# Design review: a minibinder for a DjlA N-terminal domain protein

Target sequence: MLIKYERAEDAFLAVAWAIVVADRVGSALERNFMHADVKSIALFNDYTEEEYSNMVGAMYMKANQTFLDESGVLIDERVLEMIAAVNDCLNSEDCLEVYRMAVGIACVDELCKEEIELLALLQSGLNIGETDAIEAHKEFKYMI

Starting binder: NDKETLKELRQLKEEILDLIQEFMKGEAEMSPEEAMELAEEIKEELKKMYEEASNEAIKALIKVIIAIIWILEVFLESL

Computed backbone of the complex, before any changes:
């Protein structure tokens, strides 16, 4: 299946969704972060709350059908295709910004192995340099 | 052979992920300083393997493991 994002908004929401579902538990804190704190990103400033909520809902429906198996688990090959599509959609500055967003979502509560691995896949696939990755992680204190 | 190498790399990935969780839970038996030294040694060996590898799946997995090691190192520096 060919995955392609037409707008940066779609790429950002796809990454946010992937982090939220990575641990299969999906904490209320992470979902609240996606609905409130992701909306505050400059890319989403001009959308009304209703428009943004509709964008998030549409992304959830499409992503759940595309990237989850019957058990609700992320399909490894599809995640790699999603990351490649995000990289194709975003310039390098936005790739860094989406990575910073992903770190922020992952660090809202206890960081699990699935989220750590997904952050590593994002760093590799979006070509995030080590210095930029350090700065993104130092911005957030890990919940333990 | 490449199949065996992939298996060993996947096991290494899981061991590093386990180590990160041990430090996050305060259960690690290795000191942060010992873990940092080990992480640097593993990263250097992986870089050599990456340069010598011709298999794209091996090269891709090595890059992922190096990124996971970087996350470990950032966490260790915060302790």
């Amino acid at each position: 299946m060919l995955i392609k994002y037409e707008r940066a908004e779609d790429a950002f929401l796809a990454v946010a969704w992937a982090i939220v579902v990575a641990d299969r538990v999906g904490s209320a804190l992470e979902r609240n972060f996606m609905h409130a704190d992701v909306k505050s990103i400059a890319l989403f400033n001009d959308y009304t709350e209703e428009e943004y909520s509709n964008m998030v809902g549409a992304m959830y429906m499409k992503a759940n059908q595309t990237f989850l198996d019957e058990s609700g688990v992320l399909i490894d090959e599809r995640v790699l295709e999603m990351i490649a599509a995000v990289n194709d959609c975003l310039n390098s500055e936005d790739c860094l910004e989406v990575y910073r967003m992903a770190v922020g979502i992952a660090c809202v509560d206890e960081l699990c192995k699935e989220e750590i691995e997904l952050l590593a896949l994002l760093q590799s696939g979006l070509n995030i340099g080590e210095t930029d990755a350090i700065e993104a992680h130092k911005e957030f204190k890990y919940m333990i | 052979n490449d199949k065996e190498t992939l298996k060993e790399l996947r096991q290494l990935k899981e061991e590093i992920l386990d180590l990160i969780q041990e430090f996050m839970k305060g259960e690690a038996e290795m000191s942060p300083e010992e873990a940092m030294e080990l992480a640097e040694e593993i990263k250097e060996e992986l870089k050599k393997m990456y340069e010598e590898a011709s298999n794209e799946a091996i090269k891709a997995l090595i890059k992922v493991i190096i990124a996971i090691i970087w996350i470990l190192e950032v966490f260790l520096e915060s302790l």

The target was a co-chaperone DjlA N-terminal domain-containing protein from Candidatus Marinimicrobia, possibly a single domain of it. The site centred on a helix presenting I116, A120 and L121 beside the charged K113 and E117. A loop carrying E110 and L111 bordered it, as did a stretch from E130 to I144.

The 79-residue binder began with helix 1 against target L111, K113, I116 and E117, and helix 3 reaching across to target Y142 and I144. Throughout, residues numbered up to 79 are the binder's and higher numbers are the target's.

All structures and outcomes here were computed, so they are plausible estimates rather than measurements. Each variant was compared with the parent sequence, meaning the best design up to that point.

## Helix 1 and the flanks of helix 3

L17->A/K25->M/E77->I lowered predicted affinity sharply, leaving no reliable model of the complex. L17 had rested against target K113 and I116, whereas K25 had no stable partner and E77 only grazed K138. Shortening leucine to alanine was the likeliest cause, since it would remove hydrophobic cover from I116.

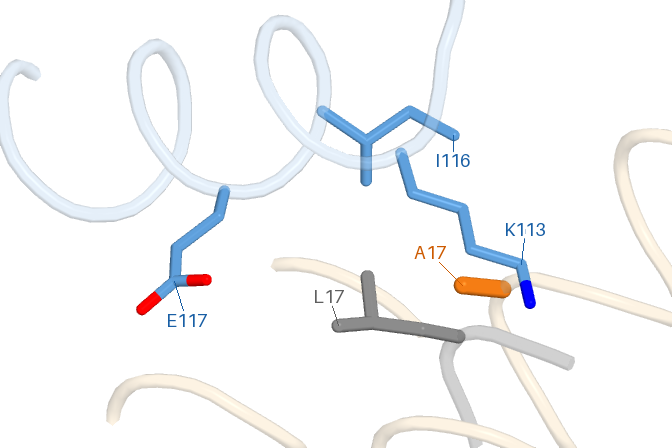
L17->A is shown with target K113, I116 and E117, with the old side chain in gray, the new one in orange and target residues in blue. Throughout, dashed lines are the polar contacts of just the one model drawn; only those that persist from model to model count as bonds in the text.

With E14->H/K63->G/E77->L, predicted binding suffered badly, and the binder could not be placed with confidence. The original residues had only brushed target K113, S124 and K138, respectively, so the contacts did not explain a loss this large. Glycine may have destabilised helix 3.

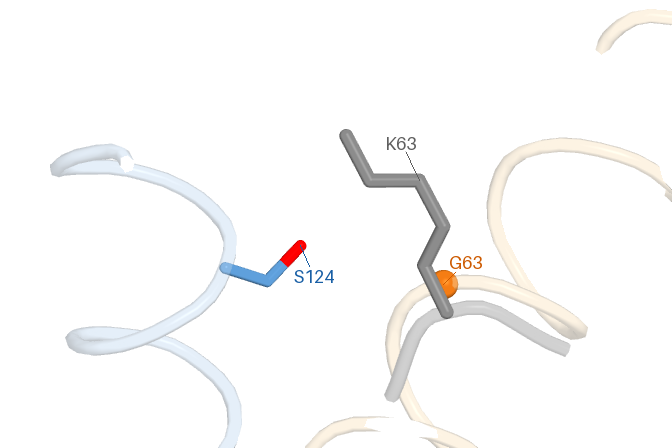
K63->G is shown beside target S124.

## Helix 3 over target A120

The computed effect of D18->H/A67->F was a large reduction in binding, with no dependable bound arrangement. D18 had formed a salt bridge with target K113, which a mostly neutral histidine would replace poorly. A67 had sat against target A120 and Q123, where a phenyl ring may not have fitted.

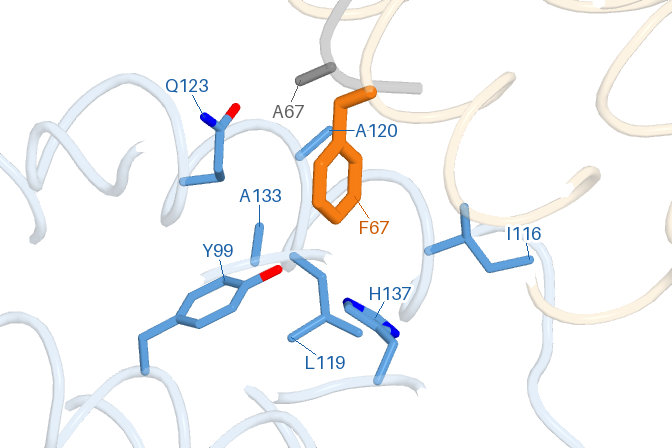
A67->F is shown among target residues including L119, A120 and Q123.

For K25->S/I68->F, the predicted binding outlook was strongly negative, and the binder's placement became uncertain. K25 had made no lasting contact, so suspicion fell on position 68, where isoleucine had lain on target A120. A rigid aromatic ring could have held the helices apart.

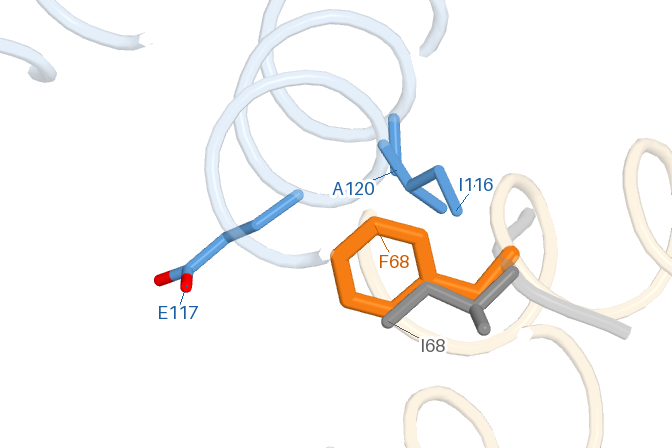
I68->F is shown with target I116, E117 and A120.

K13->R/A67->M/I68->Y cut predicted affinity steeply and gave no trustworthy complex. Arginine kept the charge that had paired K13 with target E117, but both helix 3 changes added bulk over A120. Crowding was again plausible, and the starting design remained the parent sequence.

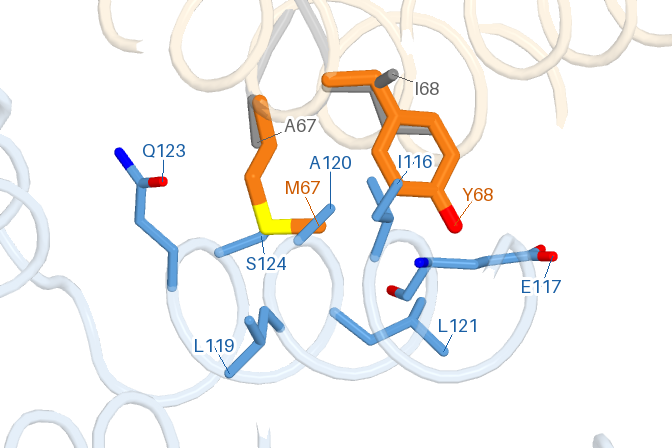
A67->M/I68->Y is laid onto the earlier design's pose, near target I116, A120, Q123 and their neighbours.

## The loop at target E110 and L111

With M24->Q/K43->I, predicted binding improved. M24 had simply leaned on target L111, while Q24 lay against E110 and hydrogen-bonded to the L111 backbone. V74 also gained contact with target K138.

An amide suits a loop whose backbone groups are available for pairing. Position 43 had no regular partner before or after, so Q24 was the more likely contributor, though it was not tested alone. This variant became the parent sequence.

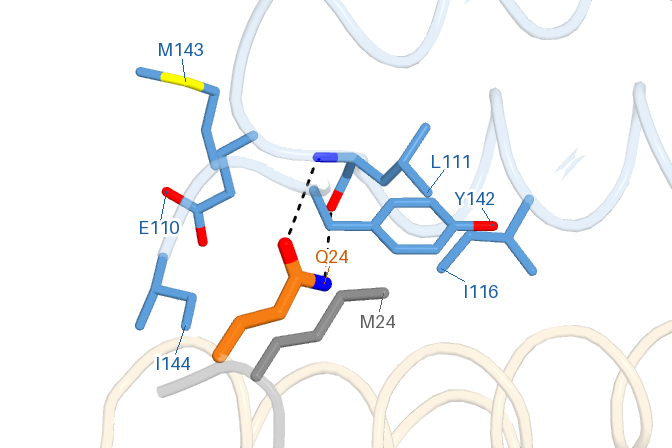
M24->Q is shown with target residues including E110, L111 and Y142.

Judged against that parent sequence, the effect of Q24->F/K25->Y/K63->Q was a reduction in modelled binding. F24 touched target E110 and M143 but could not keep the backbone hydrogen bond. Y25 hydrogen-bonded to E110, Q63 stayed marginal near S124, and V74 lost K138. The new aromatic contacts apparently did not repay the losses.

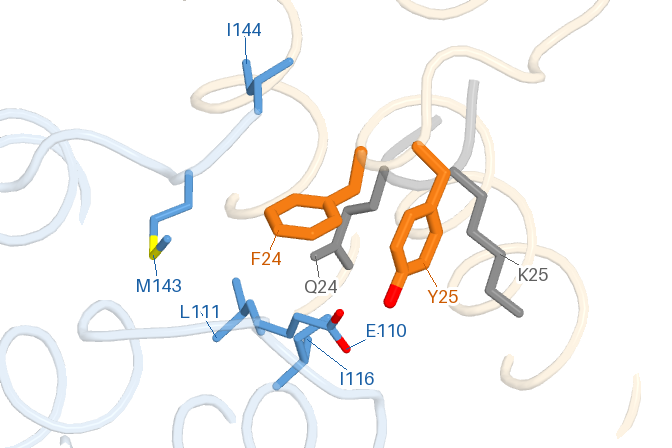
Q24->F/K25->Y is shown with target residues including E110, L111 and M143.

The computed outlook for K25->F/K47->R was roughly neutral. F25 only skimmed target E110, as the lysine had. R47 reached from helix 2 to form a salt bridge with target E130, Q24 gained packing with L111, and E14 was no longer close to the like-charged E117. These apparent gains brought no clear benefit, and neither change was kept.

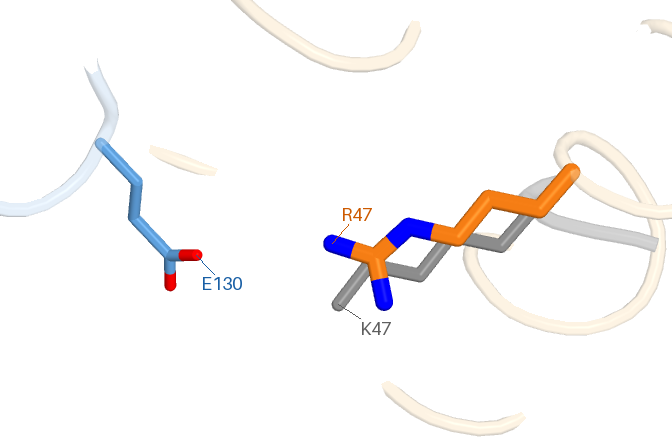
K47->R is shown with target E130.

## Along helix 3 to target K138 and Y142

D18->V/K47->R/I68->G greatly lowered expected affinity, and no convincing complex emerged. Valine could not keep the D18 salt bridge to target K113, while glycine removed the side chain that had covered I116 and A120 and may have loosened the helix. R47 had just been tolerated, making the other changes the stronger suspects.

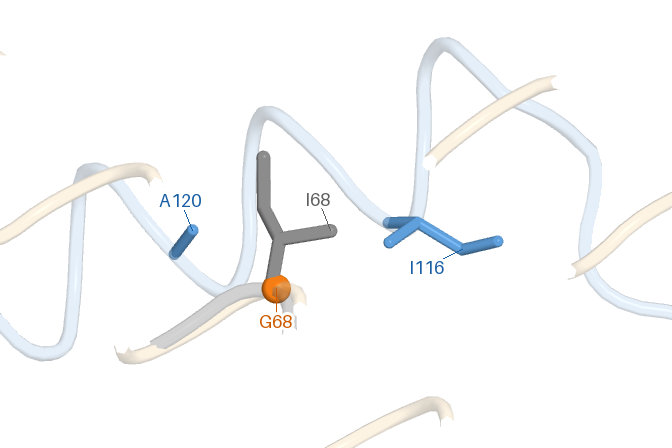
I68->G is laid onto the earlier design's pose beside target I116 and A120.

In the case of K63->R/I71->W, predicted binding suffered heavily, with no reliable placement of the binder. K63 had been at the fringe of target S124 and N127, whereas I71 had nestled against I116 and H137. Tryptophan was probably too large for that space.

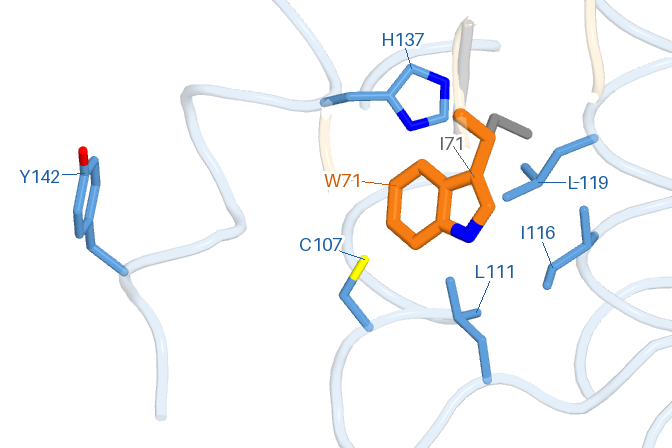
I71->W is shown among target residues including I116, L119 and H137.

The modelled effect of V74->H/F75->R/L79->R was weaker binding. H74 retained target H137 and K138 but lost Y142. R75 met L111, giving up the phenylalanine's contacts with Y142 and I144, and position 79 still had no stable partner. The salt bridge from E77 to target K138 also disappeared. This end of the site seemed to prefer nonpolar side chains to polar or positive ones.

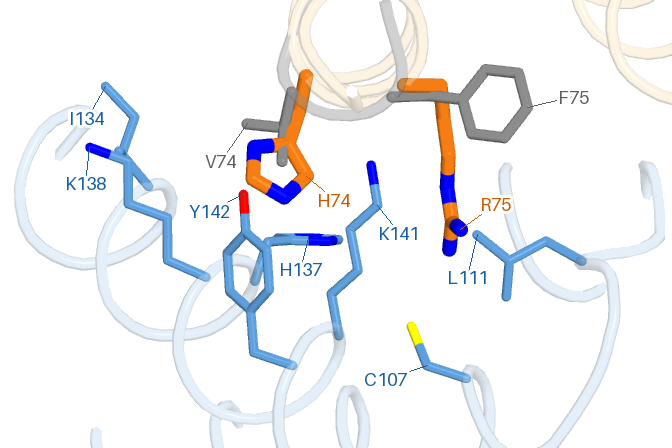
V74->H/F75->R is shown with target residues including L111, H137, K138 and Y142.

For D18->P/E77->T, the binding forecast was far poorer, and the bound geometry was unresolved. The changes removed acids that had paired with target K113 and K138 in the parent sequence. Proline, which lacks a backbone amide hydrogen, may also have distorted helix 1.

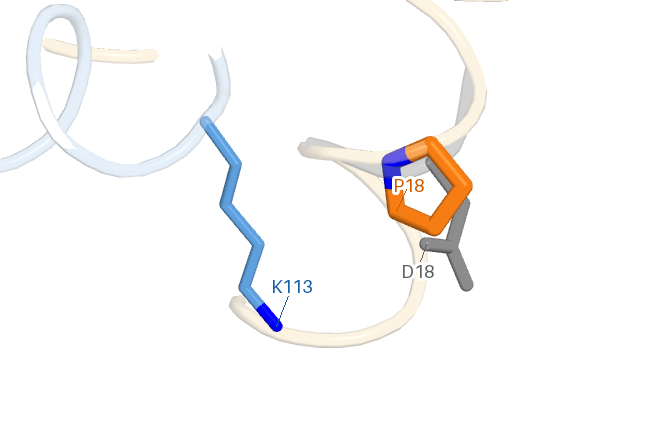
D18->P is shown beside target K113.

## Around target L111, K113 and E130

L17->I/Q21->V/W70->N raised predicted affinity substantially. I17 kept the leucine's contacts with target K113 and I116, and V21 stayed against K113 while giving up a hydrogen bond to the L111 backbone. W70 had lain on target Q123 and E130, whereas N70 hydrogen-bonded to E130 and touched I134.

Elsewhere, K47 formed a salt bridge with target E130 and Q24 settled against L111, although I71 lost I116. A small amide plausibly suited the surroundings of E130 better than a bulky indole, but the credit could not be divided. All three changes entered the parent sequence.

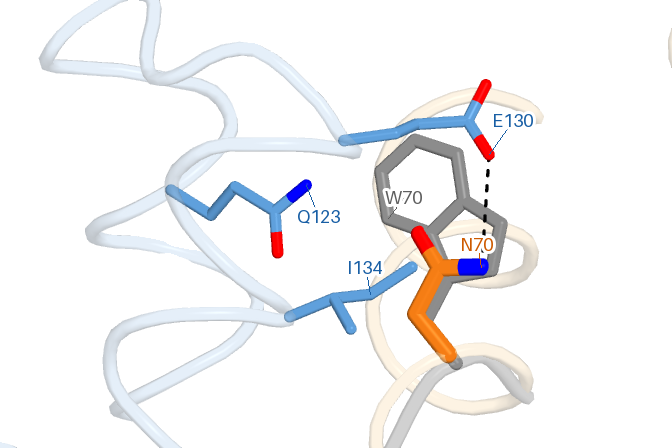
W70->N is shown with target Q123, E130 and I134.

With K13->Y/V21->Q, computed binding fell a long way. Y13 replaced the salt bridge to target E117 with a hydrogen bond and packing. The restored Q21 made only glancing contacts and did not recover its bond to L111.

Target K113 traded D18 for E14 as its salt-bridge partner, and V74 lost Y142. New contacts from N70 to Q123 and from I71 to I116 evidently did not compensate. Disturbed charge pairing along helix 1 was one possible cause.

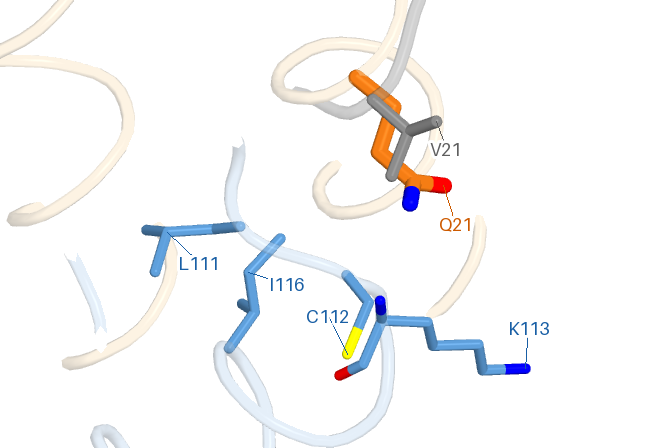
V21->Q is shown with target L111, C112, K113 and I116.

The effect of Q24->M/E77->K was a decline in predicted binding. M24 touched target L111 and Y142 but lacked the backbone hydrogen bond, consistent with the earlier signs favoring glutamine. K77 reversed the charge facing target K138 and ended that salt bridge. N70 also lost its hydrogen bond to E130.

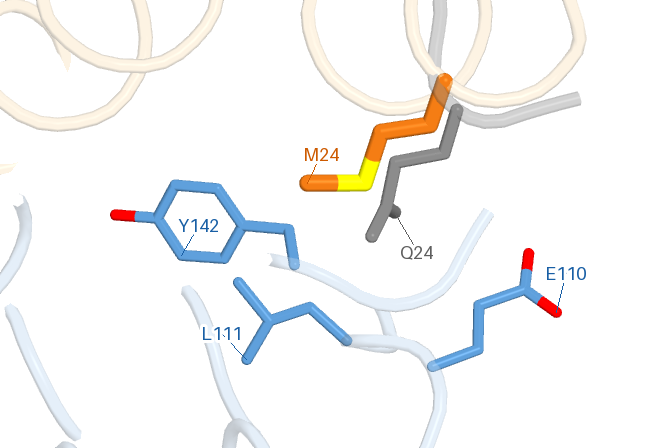
Q24->M is shown with target E110, L111 and Y142.

## The central target helix

For I16->L/I68->V, the predicted outlook was positive. Position 16 made no sustained target contact in either form, and V68 only grazed A120, where isoleucine had pressed on both I116 and A120. Meanwhile, I17 gained target E117, and K63 settled on S124 and hydrogen-bonded to N127.

The smaller valine may have let neighbouring residues seat better, though L16 could also have adjusted the binder's own packing. Both changes were carried into the parent sequence.

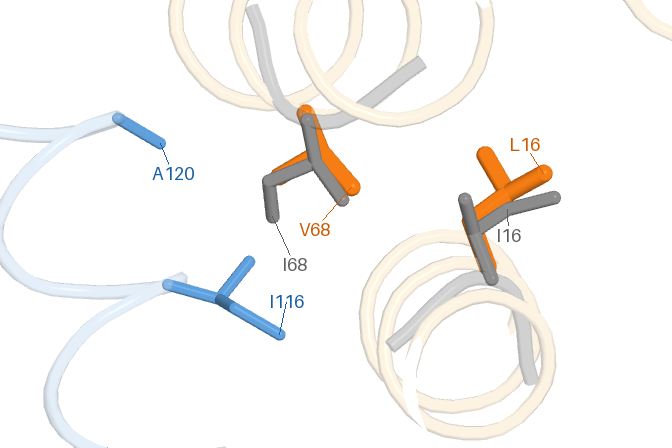
I16->L/I68->V is shown with target I116 and A120.

V64->I/N70->Q lowered modelled affinity, although each change added just one carbon. I64 still met target L121, and Q70 still hydrogen-bonded to Q123 and E130 but no longer touched I134. K63 lost its packing with S124 and its bond to N127, and I66 lost E130. The extra bulk may have unsettled helix 3.

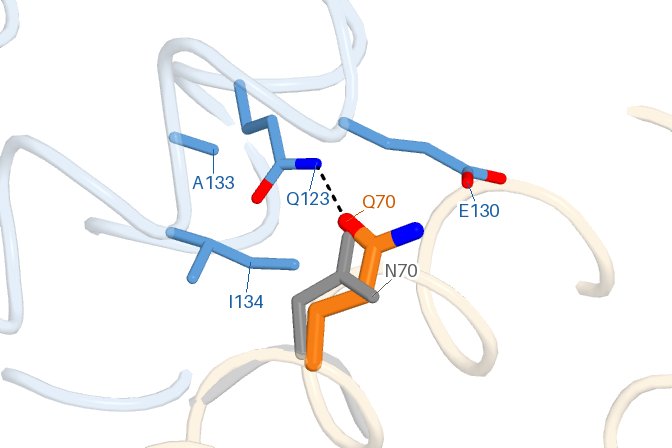
N70->Q is shown with target Q123, E130, A133 and I134.

As for D18->E/I20->L/V68->F, expected binding suffered severely. E18 kept the negative charge but lost the salt bridge to target K113, suggesting that length mattered too. L20 stayed on target I116, which F68 and I71 now also touched, while I17 lost it. Packing of Q24 with E110 and of K63 with S124 also went. The result fitted the earlier losses with aromatic residues at position 68.

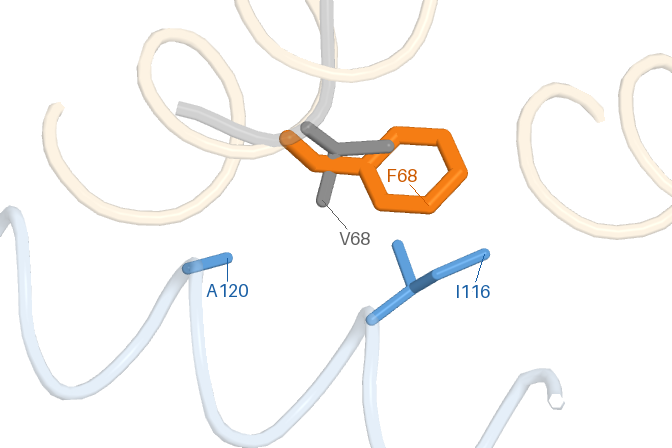
V68->F is shown with target I116 and A120.

The computed effect of K13->P/I17->Q was a large drop in binding. P13 abolished the salt bridge to target E117 and probably strained helix 1. Q17 still reached K113 and I116, but it lost E117 and set a polar amide by a hydrophobic surface. Although I71 gained I116, both V74 and F75 parted from Y142. The parent sequence was retained.

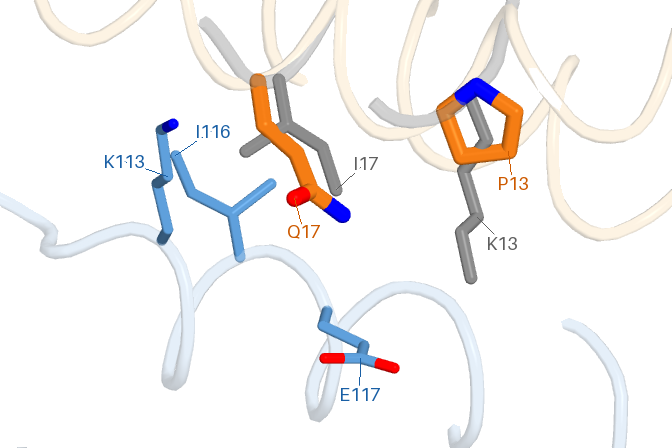
K13->P/I17->Q is shown with target K113, I116 and E117.

## The whole interface

The best design carried I16->L/L17->I/Q21->V/M24->Q/K43->I/I68->V/W70->N. It was predicted to bind far better than the start, with a confidently modelled interface.

Final binder: NDKETLKELRQLKEELIDLIVEFQKGEAEMSPEEAMELAEEIIEELKKMYEEASNEAIKALIKVIIAVINILEVFLESL

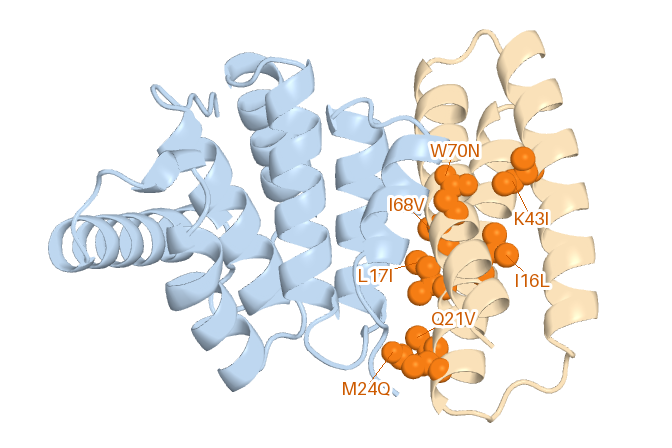
The final complex is shown with the target in pale blue, the binder in pale orange and side chains that differ from the start as orange spheres.

## What this target wants from a binder

The predictions favored a compact nonpolar centre: binder I17 and I20 against target I116, V64 against L121, and A67 and V68 near A120. Binder I71, V74 and F75 extended that surface over target I134, H137 and Y142. Because every variant combined changes, the preferences at single positions remain inferences.

Around this centre, the predictions favored complementary charges, pairing binder K13 with target E117, D18 with K113, K47 with E130, and E77 with K138. They also favored hydrogen-bonding side chains of suitable reach: Q24 to the target L111 backbone, N70 to Q123 and E130, and K63 to N127 and the S124 backbone. Binder E14 remained near the like-charged target E117, at an unknown cost.

The changes to avoid, on these predictions, were added bulk at binder positions 67, 68 and 71, glycine or proline within the contacting helices, polar replacements at 17, 74 and 75, and substitutions for K13, D18 or E77. Extra contacts alone did not ensure better predicted binding, and the favored side chains at 21, 68 and 70 were all smaller than those they replaced.